How does a small helical protein hold on to a surface that is partly greasy and partly charged? That was the problem posed by this site on a VOC family protein from Pseudonocardiaceae, where strands and loops presented aliphatic and aromatic side chains right beside an arginine and exposed backbone. Covering such a surface displaces water, and any polar group that gets buried generally needs a new partner.

The target had this sequence: MVLLSSISLSHNDPVSSGARAEGRPARHRKEEHMISKVGSVAVPVSDQDEAERFFVDVLGFEKRTDVVIGTRRFLEVAPPGADTVIAPYTWVEHHDDRVGGFSRVVLECADVVAVQRELVARGVRFEVVPEEAGYAQFLDPFGNVFVLAPTPG

And we began with this minibinder of 93 residues: KKRPRRRKISKAEQEAIIAFVEGAGSGLPFVLEIVQLEIADVKRMMREVREDPDGDEEYYEDLQEDYEFFKLLEVKTKAQMAKNFREARRRNQ

Structure prediction before any mutation:
């Protein structure tokens, strides 16, 4: 059946993550963060070879995991250096009904206008362009929507 | 009526998958789900071969071997998850 999404997006408070209470023992630092990171975000696709080409060759991500287990392929990709991976997957019942649904996965970059121009040159379809919105939205080959936003300063 | 035959897993593939599982971290819950889906698929195919009057005994035996591999892999995946859990608890003490 469908993998339970074990990943929830959460905001780490930058102010509290940068502040250390004076006098606290170091072992109490774990009590400040109940959830430490988003490990993985699953994205439904209809063709993992095409997904690999899009994420790796078009978006410039790295392949972090690629293991075939029987008839199913466990594929994970991520931007170089990133802690969180995207897992393009096909192994759920009624998978086609879920492909192309709106996704709100946010990818960050230094220069959204420059990246959008390069991705258009590589054939990526954009539905929101950055010059008026301040961010962009593009489609993967399956119709999943990704947000492209500037890295916070 | 005819379902495409499932390819048998080679020994080299089996060894690579086990090595991956024994080195994996946060992806293991996804791996466990994949393994359990593979077990269910192979078990269903074994039943279909037995119910087919023209069922191929050699193919059934190949399916049995894959079934046993995935059952072993399920055990190894759960064991690695338990190991990771115990190690995490020790870090918090």
């Amino acid at each position: 059946m469908v993998l339970l999404s074990s990943i929830s997006l959460s905001h780490n408070d930058p102010v509290s993550s940068g502040a250390r209470a004076e006098g606290r023992p170091a072992r109490h630092r774990k009590e400040e963060h109940m959830i430490s990171k988003v490990g993985s975000v699953a994205v439904p696709v209809s063709d993992q070879d095409e997904a690999e080409r899009f994420f790796v060759d078009v978006l410039g991500f790295e392949k972090r995991t690629d293991v075939v287990i029987g008839t199913r392929r466990f594929l994970e990709v991520a931007p170089p250096g990133a802690d969180t991976v995207i897992a393009p997957y096909t192994w759920v019942e009624h998978h086609d009904d879920r492909v192309g649904g709106f996704s709100r996965v946010v990818l960050e970059c230094a220069d959204v206008v420059a990246v959008q121009r390069e991705l258009v040159a590589r054939g990526v379809r954009f539905e929101v362009v950055p010059e008026e919105a301040g961010y962009a939205q593009f489609l993967d080959p399956f119709g999943n929507v990704f947000v492209l936003a500037p890295t916070p300063g | 009526k005819k379902r495409p035959r499932r390819r048998k897993i080679s020994k080299a593939e089996q060894e690579a998958i086990i090595a991956f599982v024994e080195g994996a971290g946060s992806g293991l819950p996804f791996v466990l789900e994949i393994v359990q889906l593979e077990i269910a698929d192979v078990k269903r195919m074994m039943r279909e071969v037995r119910e087919d009057p023209d069922g191929d005994e050699e193919y059934y035996e190949d399916l049995q071997e894959d079934y046993e591999f995935f059952k072993l892999l399920e055990v190894k995946t759960k064991a690695q998850m338990a190991k990771n859990f115990r190690e995490a608890r020790r870090r918090n003490q």

Every structure and binding effect you will hear about was predicted from computer models, and none was measured.

At the start, the binder's first helix laid I17 and F20 against the target. The second contributed F30, V31, I34, L37, E38 and D41, the third contributed F70, and R6 reached in from a loop. A script chose the mutations, and each candidate was compared with the best design so far, which I'll call the template.

First came P29N, and there was reason to expect that it made binding stronger. Neither proline nor asparagine at this position in the second helix kept up any contact with the target, but nearby V31 of the binder gained one with target I69. Proline constrains the backbone, so replacing it may have let the helix settle differently. This candidate became the template.

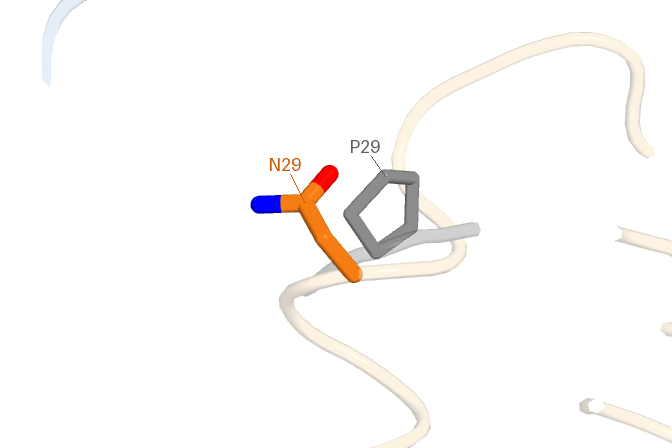
P29N is shown with the old side chain in gray and the new one in orange; target residues, blue in these close-ups, are too distant to appear here. Throughout, dashed lines are the polar contacts of just the one model drawn; the discussion ignores those that don't recur across predictions.

Next came G25E with F85A, and their predicted effect was stronger binding. The binder's position 25, in a loop, and position 85, in the third helix, had no lasting target contact before or after. Elsewhere, though, binder F30 now met target A42, and binder E33 met target W91. That suggested an indirect adjustment of the second helix, although we could not assign it to either mutation. Both were carried forward into the template.

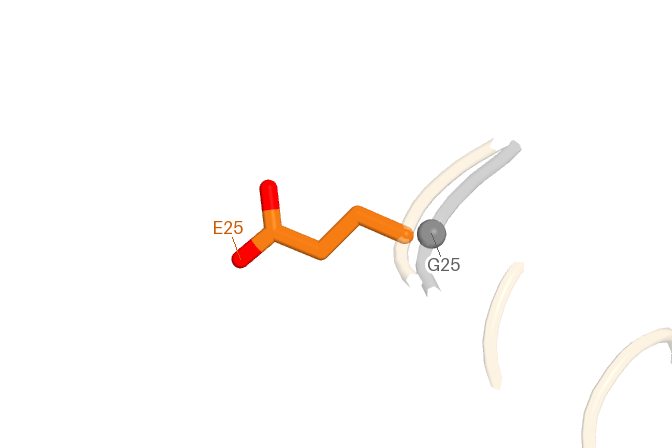
G25E is shown, with no target residue near enough to draw.

After D41L with L73F, predicted affinity was greatly reduced. Binder D41, in the second helix, had formed a salt bridge with target R72, whereas leucine only grazed T71 and R72. In the third helix, phenylalanine turned a glancing contact with target I69 into real packing, and the whole binder shifted. Losing the charge pair was a plausible cause, but the bulkier ring could also have contributed. We kept the template.

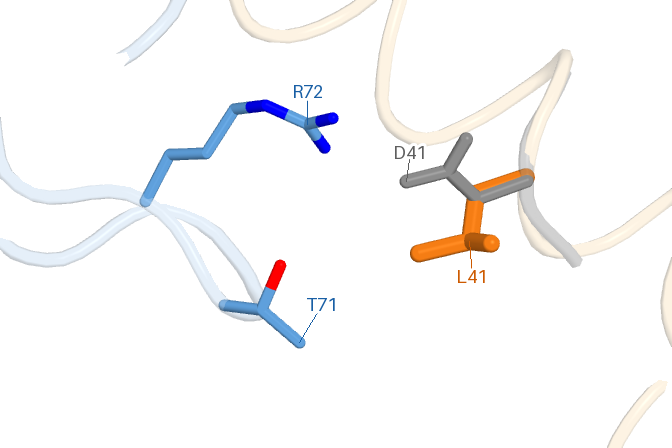
D41L is shown with target T71 and R72.

With I9V and E15K engineered in, the target was expected to find the binder an essentially unchanged partner. Valine in the binder's opening loop brushed target G70 just as isoleucine had, and the charge reversal in the first helix lay off the interface. Binder E38 lost its packing against target I69, at no evident cost. Neither mutation was retained.

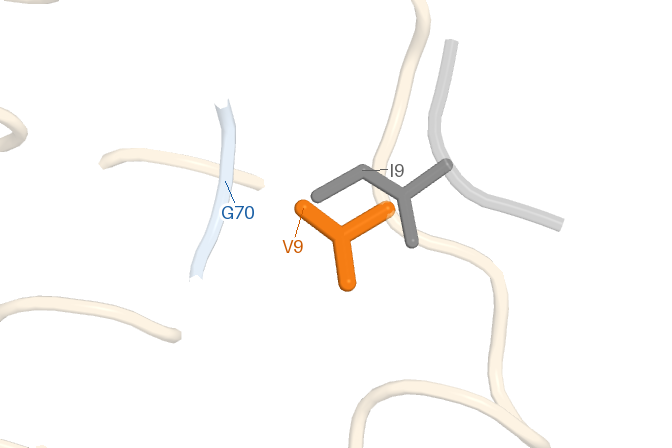
I9V is shown with target G70.

Here's what R7K did in the model: it kept predicted affinity about the same. One positive side chain replaced another in the binder's opening loop, and neither engaged the target consistently. The template stood.

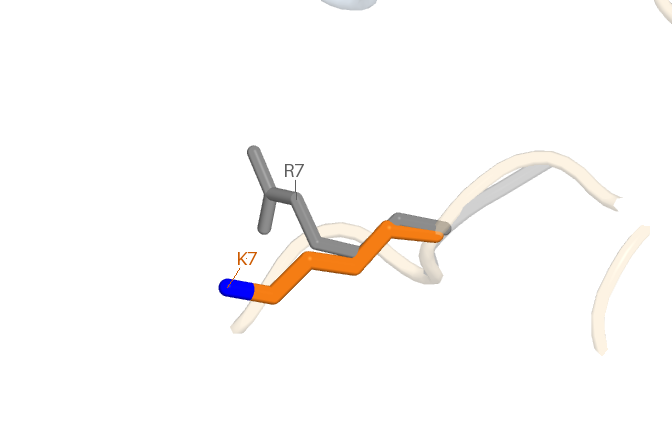
R7K is shown with the old binder laid onto the new pose and no target residue in range.

Carrying R5K, the binder was predicted to bind like the template. This loop position also lacked a regular partner on the target, so there was apparently little to distinguish arginine from lysine. We left it as arginine.

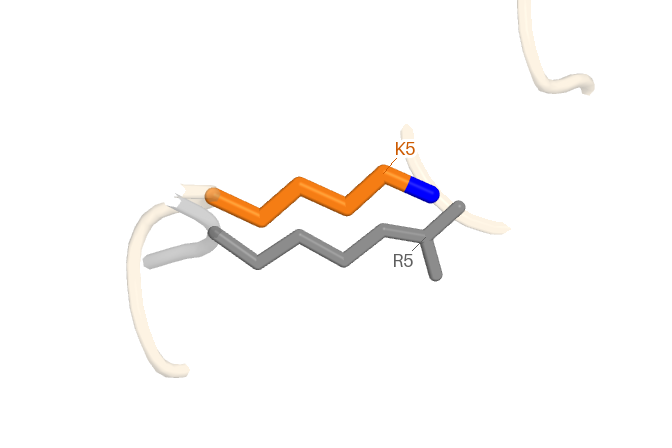
R5K is shown, with no target residue close enough to include.

For L37W with E38I, there was reason to expect far weaker binding. Both sat in the binder's second helix. L37 had rested against target R72 and W91, while E38 had hydrogen-bonded to the side chain of target T71 and the backbone of T71 and R72, and formed a salt bridge with R72. The candidate could not be placed reliably, so we had no new contacts to read. Isoleucine cannot supply those polar bonds, and tryptophan may have been too large, but their effects were inseparable here. The pair was discarded.

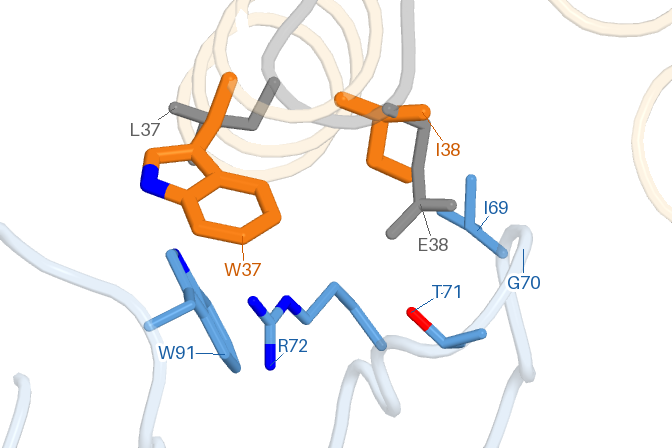
E38I and L37W are shown with target I69, G70, T71, R72 and W91.

The predicted effect of E58S was that binding became neither stronger nor weaker. Glutamate and serine alike stayed clear of the target at this spot in the binder's third helix, and the template was unchanged.

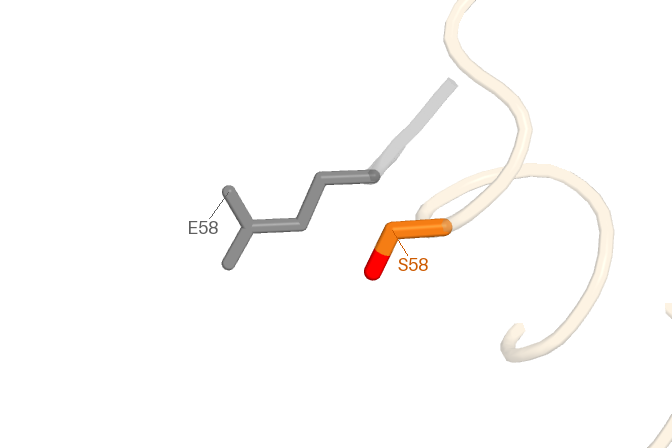
E58S is shown, with the target too far away to draw.

After E38Q, computed affinity was sharply reduced. Now, glutamine is nearly the same shape as glutamate, but it has no charge. It still touched target G70 and hydrogen-bonded to T71 through both side chain and backbone. It even added a bond to the backbone of I69, while binder R6 came to rest on T71. What went missing were the salt bridge and backbone bond to target R72, along with some packing. The natural inference was that this loop needed a carboxylate, and that neutral hydrogen bonds were a poor substitute. We kept E38.

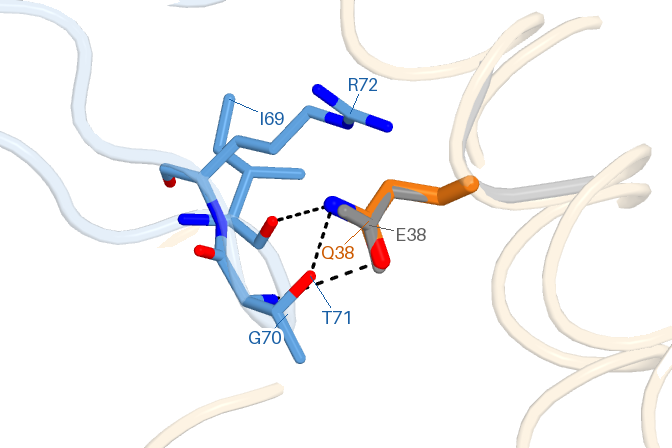
E38Q is shown with target I69, G70, T71 and R72.

With F70D, the target was predicted to find the binder a looser partner. The binder's phenylalanine had reached from the third helix to cover target I69 and G70, and aspartate held neither contact. A short, charged side chain presumably could not replace that nonpolar cover, so the phenylalanine stayed.

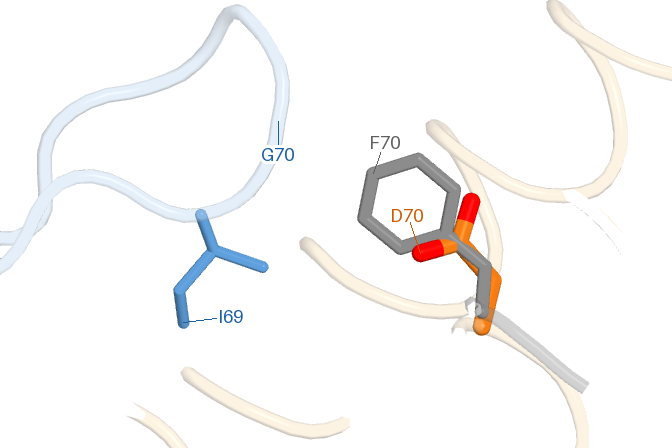
F70D is shown with target I69 and G70.

What did G23K do? It left predicted affinity much as it was. Even a long lysine at this position in the binder's first helix found no lasting hold on the target, and it was not adopted.

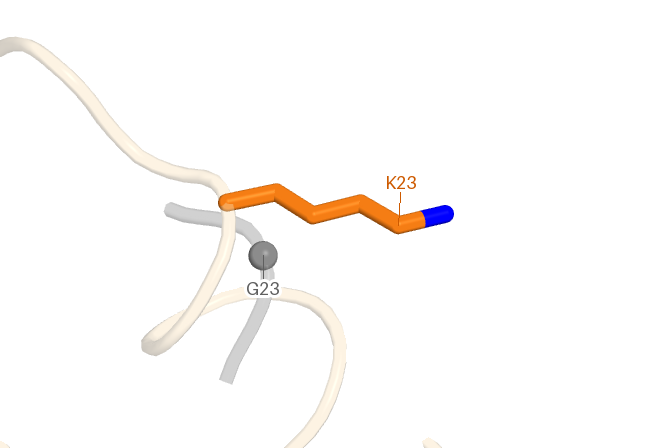
G23K is shown, with no target residue in range.

Carrying E13S and P53E, the binder was expected to bind about as well as the template. Position 13 lay in its first helix and position 53 in a loop, both out of contact with the target before and after. Removing a proline was evidently no general recipe for improvement, and we kept neither mutation.

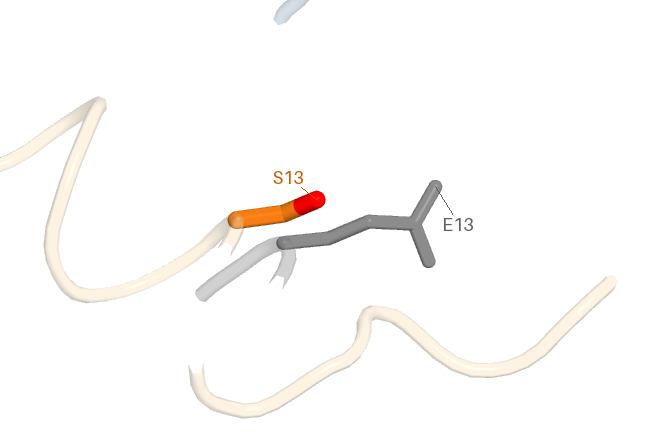
E13S is shown, with no target residue near enough to appear.

With I34F, there was reason to expect weaker binding. From the binder's second helix, isoleucine had touched target I69, R72, F74 and W91. Phenylalanine kept R72 and F74 and picked up R73, but gave up I69 and W91. Binder E33 and L37 lost W91 as well. The larger ring seemed to disturb the fit of its neighbors, so being hydrophobic was not enough here. The template kept its isoleucine.

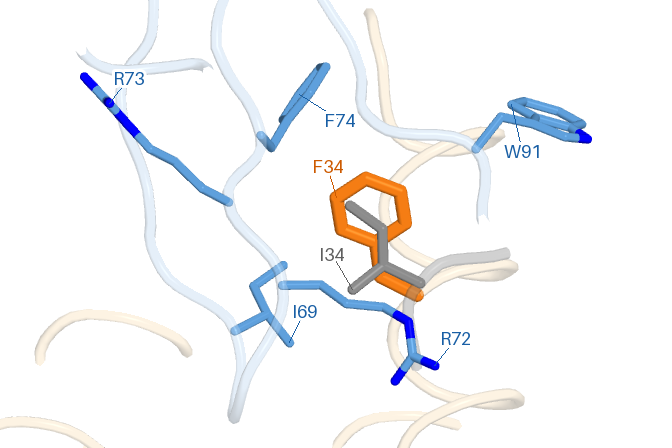
I34F is shown with target I69, R72, R73, F74 and W91.

The modelled effect of R6L was little change in binding. In the template, this loop arginine only skimmed target G70 and T71, and leucine skimmed T71 alone. Binder E33 meanwhile traded its packing against target W91 for a hydrogen bond. The arginine's charge appeared dispensable, but the mutation offered no advantage and was not kept.

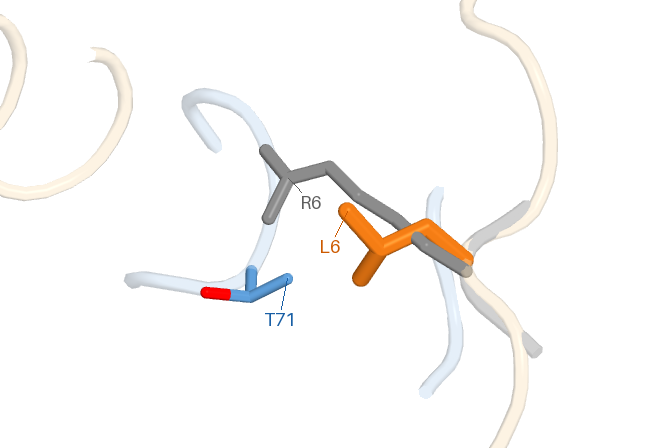
R6L is shown with target T71, with the old binder laid onto the new pose.

After R6A with E38I, modelled affinity was far lower. Alanine lost the faint contacts of the binder's loop arginine. Isoleucine lay against target I69 and R72 but made none of the glutamate's hydrogen bonds, nor its salt bridge. The binder moved, and its E33 lost contact with target W91. Given the tolerance for R6L and the cost of E38Q, position 38 was the likelier cause, though this pair did not isolate it. The template remained.

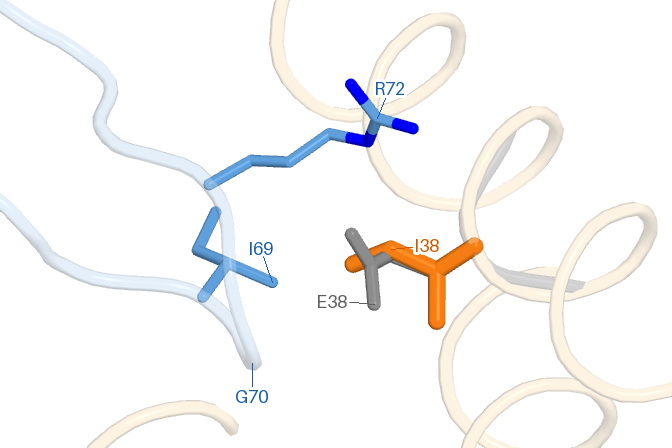
E38I is shown with target I69, G70 and R72, with the old binder laid onto the new pose.

With I17K, the target was expected to find the binder a much looser partner. Isoleucine in the binder's first helix had nestled against target I69, and with lysine there, no trustworthy binding arrangement emerged. Putting a charge into that nonpolar contact was probably costly, and it might also have disturbed the binder's own packing. We set it aside.

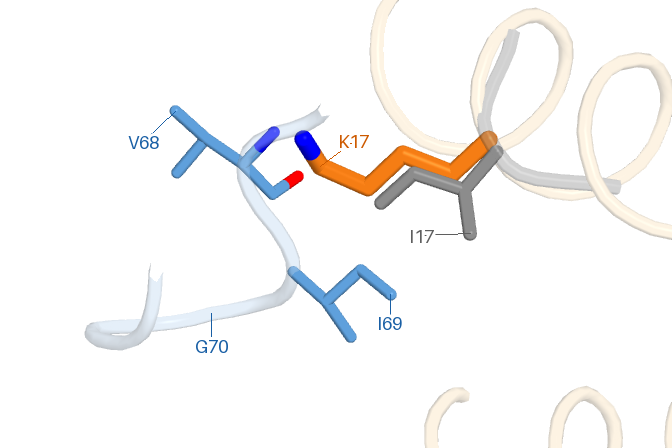
I17K is shown with target V68, I69 and G70, with the variant laid onto the earlier design's pose.

So the best design overall carried G25E, P29N and F85A. It was predicted to bind far better than the starting design, with a confidently modelled interface, even though none of those residues held a direct contact with the target.

Here was its sequence: KKRPRRRKISKAEQEAIIAFVEGAESGLNFVLEIVQLEIADVKRMMREVREDPDGDEEYYEDLQEDYEFFKLLEVKTKAQMAKNAREARRRNQ

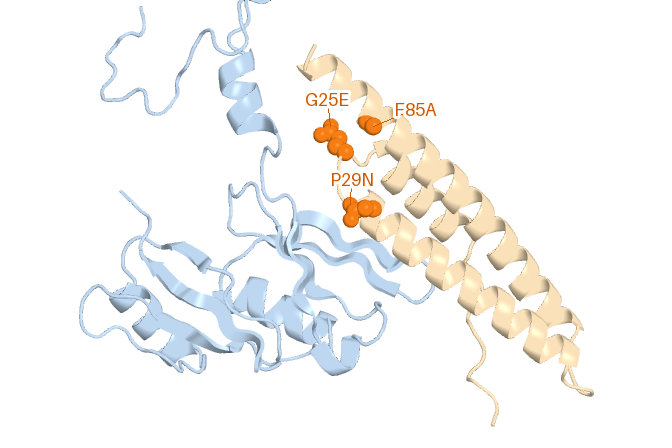
The whole final complex is shown with the target in pale blue, the binder in pale orange and the side chains that differ from the start as orange spheres.

What, then, did this target want? The predictions favored a glutamate at binder position 38, bonded to target T71 and R72. They were also consistent with a second acid, D41, facing R72, though that position was never changed alone. Around those charges they favored fitted nonpolar side chains: isoleucine at binder position 17 against target I69, phenylalanine at binder position 70 over target I69 and G70, and isoleucine at binder position 34 among target I69, R72, F74 and W91. The binder's F20, F30, V31, E33 and L37 completed the cover, without individual tests of what each required.

The things to avoid, according to the predictions, were neutralizing binder position 38, putting a charge at 17 or 70, and enlarging 34 to an aromatic ring. Most mutations away from the interface made little difference, and those that helped appeared to do so by letting the second helix sit more fully against the target.